# Mutations in a minibinder against a Sphingomonadales nuclease

The target is a nuclease from Sphingomonadales.

Target sequence: MAIIPALTLFVCTPVAVYDGDGPIWCAEGPKIRLAGIAAREMDGTCRDNQPCPAVSAERSRDHLVSLVGKRTGALPTGHVKVTGPALKCASTGSAGGDRTGAWCVSPKFGDLSCAMVRAGMALRWDKFWKHHKCR

Starting binder sequence: GSSSSSSELDARLAAAEAYRAQFKREMRDLKREVRRGNSRKSPWFMFDADETQEEQLEQIRAFEAEMDDFIEGQMEAIRERRAQ

All structures and binding outcomes here are computed, and none has been tested experimentally.

## 1. E51M

Binder E51, in the loop between the two helices, only grazes target K108. With E51M, the binder is predicted to bind much less readily than the starting design, which is kept. The mutant cannot be placed reliably on the target. Losing a negative charge near the lysine may matter, but so faint a contact hardly explains the drop.

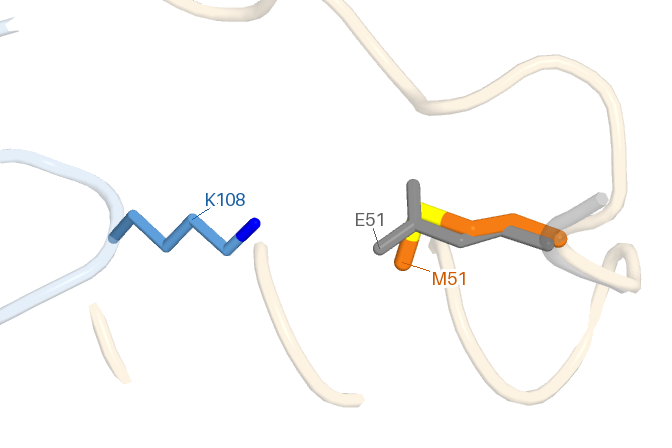
Binder mutation E51M overlaid on the earlier design's pose near target K108, with the old side chain gray, the new one orange and target residues blue. Dashes in these pictures mark polar contacts in a single prediction; a bond that most other predictions lack is treated as absent in the text.

## 2. Y19L+D69E

Binder Y19, in helix 1, lies against target L9 and K88 and hydrogen-bonds to K88, while D69, in helix 2, forms a salt bridge with target R135. For predicted binding, Y19L+D69E is far inferior to the starting design and is dropped. No dependable complex emerges. Leucine lacks the ring and hydroxyl, and glutamate moves the charge outward, so either could be responsible.

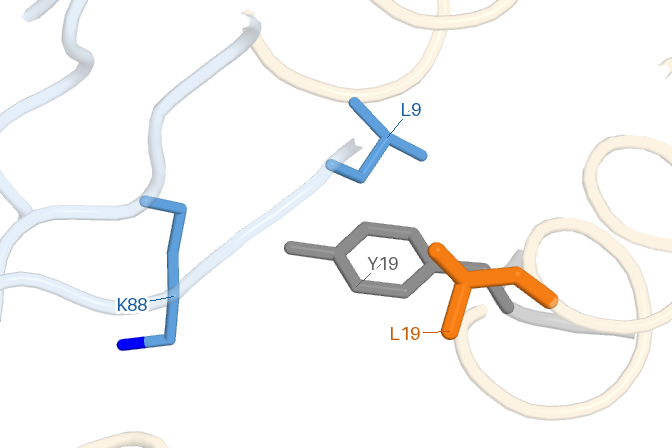
Y19L with target L9 and K88.

## 3. M46I+A65E

Binder M46, in the loop, touches target G84 and P85, and A65, in helix 2, touches target R135. Predicted binding goes down with M46I+A65E, so the starting design stays. I46 keeps only P85. E65 gains a salt bridge with R135, but binder D69 no longer rests against that arginine. The new charge pair may merely compete with the existing one, or the branched isoleucine may fit less well.

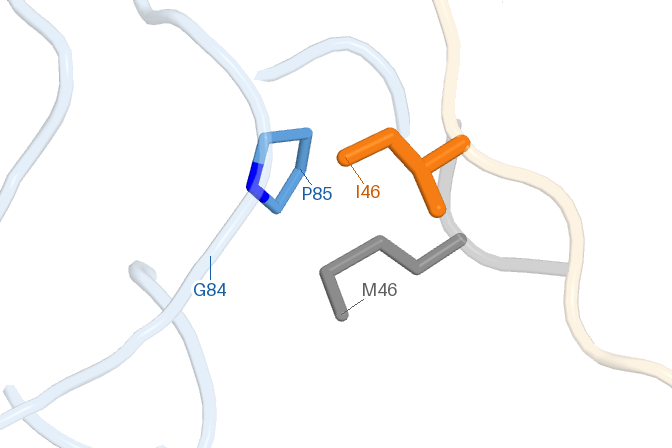
M46I with target G84 and P85.

## 4. R12H+F63Y

Binder R12, in helix 1, touches target L7 and hydrogen-bonds to the backbone of A6, while F63, in helix 2, covers target V105 and P107. Carrying R12H+F63Y, the binder is predicted to bind more readily and becomes the best design so far. H12 still touches L7 and moves the hydrogen bond to that residue's backbone. Y63 keeps the ring's contacts and adds S106. Either the shifted bond or the wider coverage could account for the gain.

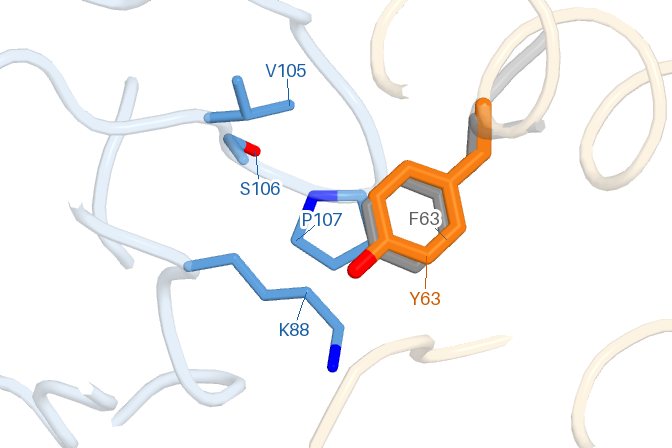
F63Y with target K88, V105, S106 and P107.

## 5. L9D+E66F

The binder's own L9, in helix 1, brushes target L7. Binder E66, in helix 2, touches target G110 and R135 and hydrogen-bonds to the backbone of D111. L9D+E66F is expected to make a far poorer binder than the best design so far, which remains R12H+F63Y. Its position on the target is uncertain. Phenylalanine cannot make the hydrogen bond, and aspartate may destabilize helix 1.

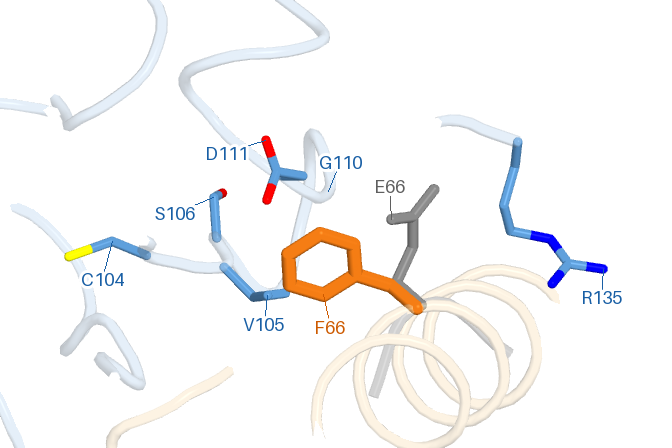
E66F overlaid on the earlier design's pose, near target V105, G110, D111 and R135.

## 6. Y63E+D69Q

Binder Y63 spans target V105, S106 and P107, and D69 pairs with target R135. Computed binding falls sharply with Y63E+D69Q, and the pair is discarded. The model yields no trustworthy arrangement. The mutations put a charge on a largely nonpolar patch and remove one beside the arginine, both plausible costs.

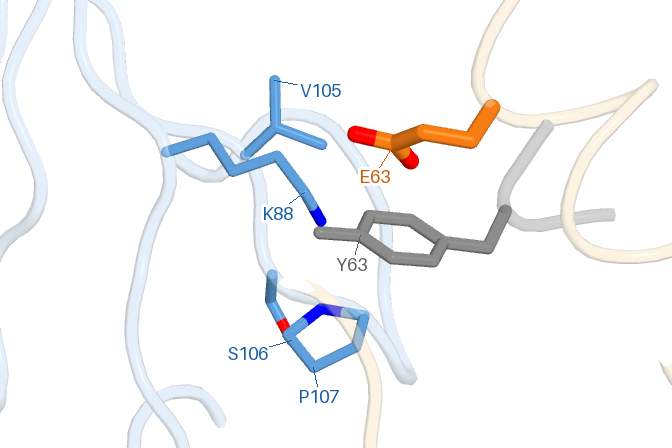
Y63E with target K88, V105, S106 and P107.

## 7. Q59E

Binder Q59, in helix 2, has no consistent contact with the target. With Q59E, the binder is predicted to bind about as before, and the mutation is not retained. E59 just reaches target P107 and K108, probably too loosely for its charge to help.

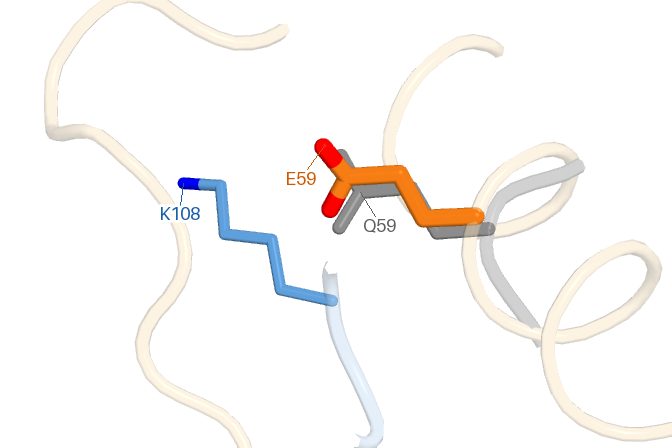
Q59E with target K108.

## 8. A16L

Binder A16, in helix 1, lightly touches target L9. In modelled binding, A16L is inferior to the best design so far and is dropped. L16 sits firmly against L9, and some contacts appear elsewhere, but binder H12 and Q74 lose their hydrogen bonds to the backbone of target L7. Binder F70 also trades target K88 for W103. The bulkier side chain seems to nudge the helices out of position.

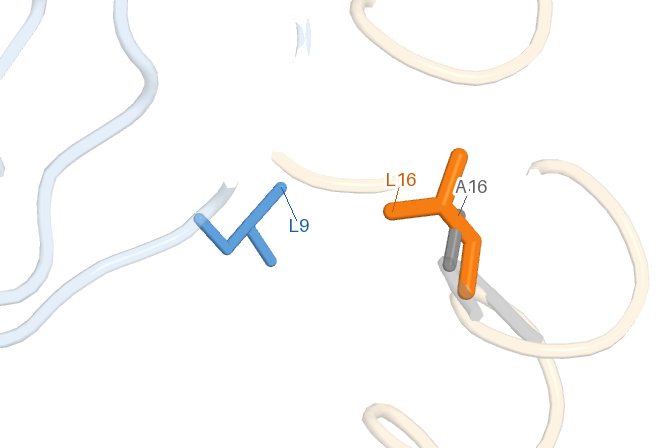
A16L with target L9.

## 9. F45Q+F70Y

Binder F45, in the loop, rests on target P107, and F70, in helix 2, nestles among target L9, K88, C89, A90 and V105. Predicted binding drops steeply with F45Q+F70Y, which is set aside. Q45 meets P85 instead of P107. Y70 hydrogen-bonds to the backbones of A90 and W103 but leaves L9 and K88, and binder H12 loses its bond to target L7. The new polar bonds apparently do not make up for the disturbed packing, though the two mutations cannot be separated.

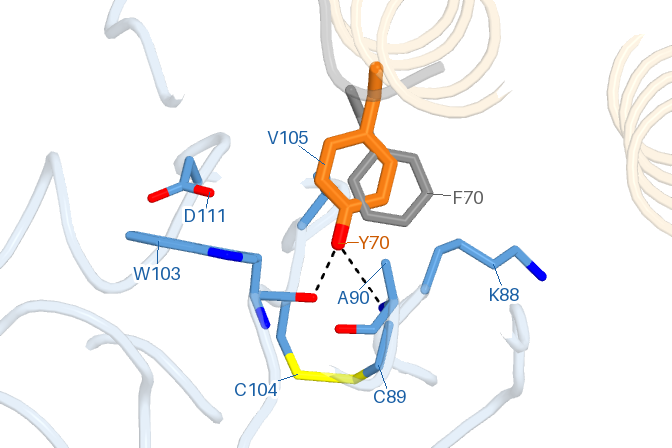
F70Y with target K88, C89, A90, W103 and V105.

## 10. Y19Q+A65G

Binder Y19 lies against target L9 and K88, and A65 against target R135. With Y19Q+A65G, the binder is expected to bind much less readily, so neither mutation is kept. Q19 touches L9 and hydrogen-bonds to K88, while G65 nearly loses R135. Binder H12 and E66 lose their bonds to the target backbone. The missing ring, or glycine's tendency to loosen a helix, may be the cause.

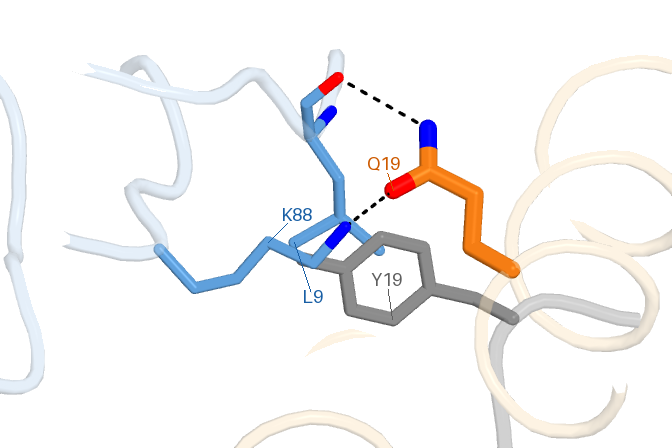
Y19Q with target L9 and K88.

## 11. E66Y+D69S

Binder E66 touches target G110 and R135 and bonds to the D111 backbone, while D69 is salt-bridged to R135. As a predicted binder, E66Y+D69S falls far short of the best design so far and is dropped. Y66 keeps G110 and R135 but not the hydrogen bond, and S69 scarcely reaches R135. Removing both acids probably leaves the arginine without a charged partner.

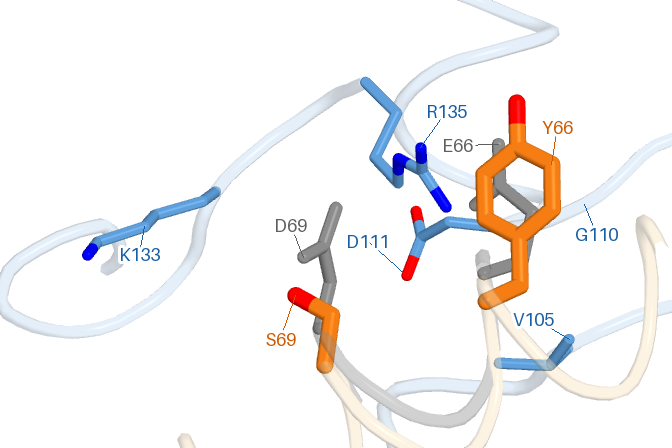
E66Y+D69S with target G110, D111 and R135.

## 12. F70E

Binder F70 sits on the target's strands, among L9, K88, C89, A90 and V105. Computed binding is down sharply with F70E, so phenylalanine stays. The mutant finds no reliable placement. Burying a carboxylate on this mostly nonpolar surface is likely costly, even with K88 nearby.

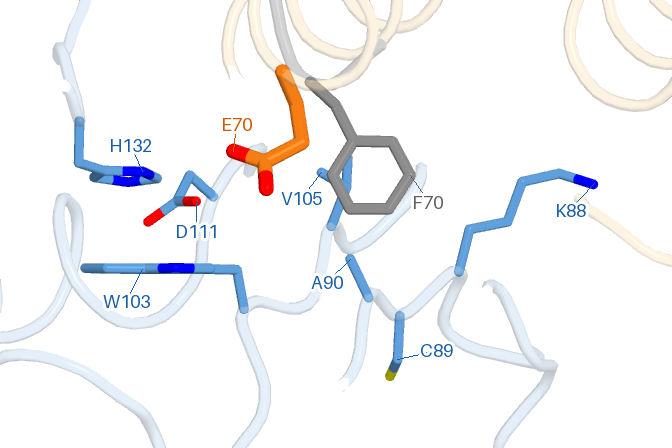
F70E overlaid on the earlier design's pose, near target K88, C89, A90, W103 and V105.

## 13. E26W

Binder E26, in helix 1, makes only glancing contact with target K88. With E26W, the binder is predicted to bind far less readily, and glutamate is kept. The complex cannot be modelled with confidence. The acid may complement K88 more than its light contact suggests, or tryptophan may be too bulky.

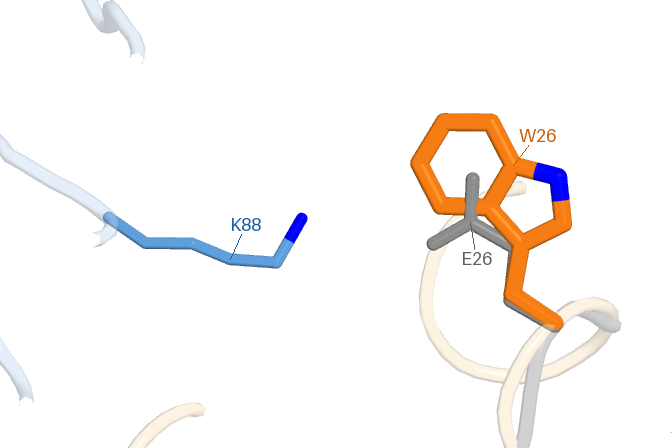
E26W overlaid on the earlier design's pose, near target K88.

## 14. Y19D+E76N

Binder Y19 touches target L9 and K88, and E76, in helix 2, skims target H131. For expected binding, Y19D+E76N is much inferior to the best design so far and is discarded. D19 still touches L9 and forms a salt bridge with K88, while N76 drifts clear of the target. Binder F70 loses target L9, and binder A65 and D69 no longer rest against R135. Polar bonds to K88 seem a poor substitute for the ring, although Y19 is never mutated alone.

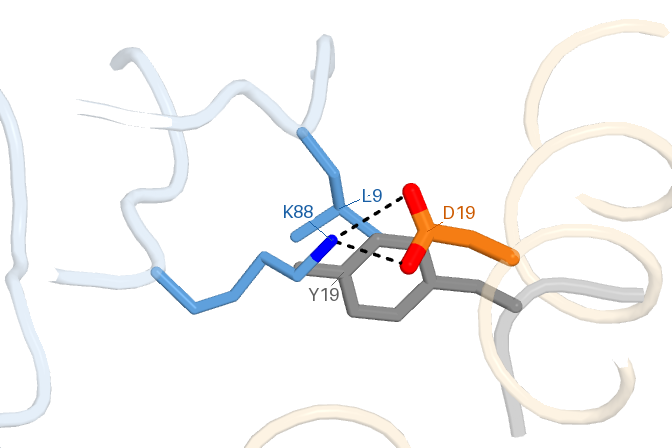
Y19D with target L9 and K88.

## 15. Y63L

Binder Y63 covers target V105, S106 and P107. Predicted binding declines with Y63L, so tyrosine is retained. L63 reaches only P107. Hydrophobicity alone appears insufficient here, since the longer, flat rings of phenylalanine and tyrosine both reach V105 as well.

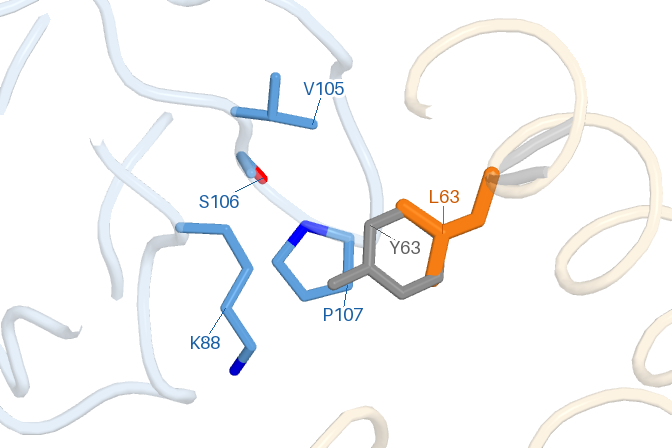
Y63L with target K88, V105, S106 and P107.

## 16. M67A

Binder M67, in helix 2, lies against target K88 and V105. With M67A, the binder is predicted to bind much less readily, and methionine stays. No convincing complex forms in the model. Alanine probably leaves a cavity between binder Y63 and F70, which share V105 with the methionine.

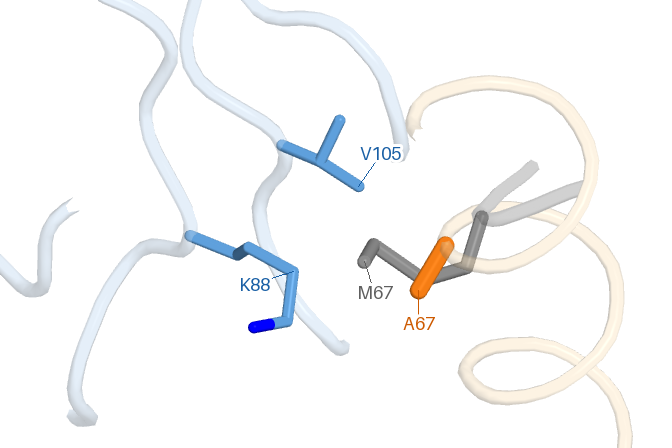
M67A with target K88 and V105.

## 17. M46P

In the best design so far, binder loop residue M46 touches only target P85. In predicted binding, M46P is superior to that design and is carried forward. P46 keeps P85 and adds P107 and K108. Its compact ring may fit between the target's loops while stiffening the binder's own, which isoleucine would not do to the same degree.

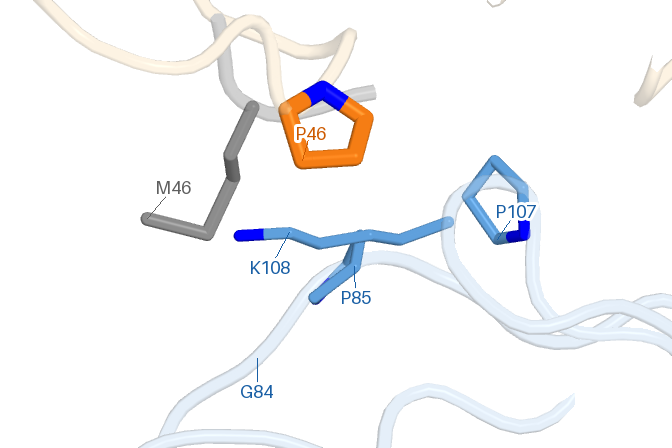
M46P with target G84, P85, P107 and K108.

## Final design

The best design overall carries R12H+F63Y+M46P. It is predicted to bind far better than the starting design, and its interface is modelled with confidence.

Final binder sequence: GSSSSSSELDAHLAAAEAYRAQFKREMRDLKREVRRGNSRKSPWFPFDADETQEEQLEQIRAYEAEMDDFIEGQMEAIRERRAQ

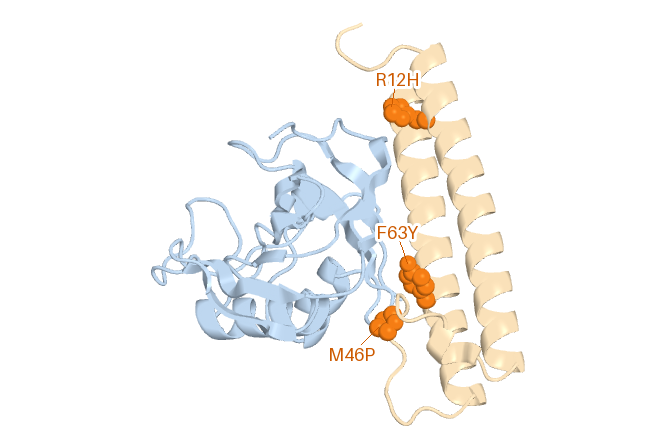
The final complex, with the target pale blue, the binder pale orange and the side chains that differ from the start as orange spheres.

## What the predictions favor

The predictions favor large nonpolar side chains on helix 2, facing the target's strands. Binder F70 and M67 cover the surface around target K88 and V105, and an aromatic ring at 63 extends the coverage to P107. Single mutations support each position. In the binder's loop, proline is favored at 46, beside F45 on target P107.

Around target L7 and L9, the favored arrangement has binder H12 and Q74 bonding to the L7 backbone, I78 and R81 against L7, and Y19 against target L9, with a small residue at 16. The separate contributions of H12 and Y19 remain uncertain.

Binder acids line the edges: E26 pairs with target K88, D48 with K108 and D69 with R135, while E66 bonds to the D111 backbone and E80 to H131. The evidence for E66 and D69 comes only from double mutants, and D48 and E80 are never varied.

The predictions argue against charging or shrinking the nonpolar core, adding bulk at 16, and replacing E26 or E51 with hydrophobic residues, however light their contacts look. They also caution against chasing new salt bridges or hydrogen bonds at the expense of existing packing.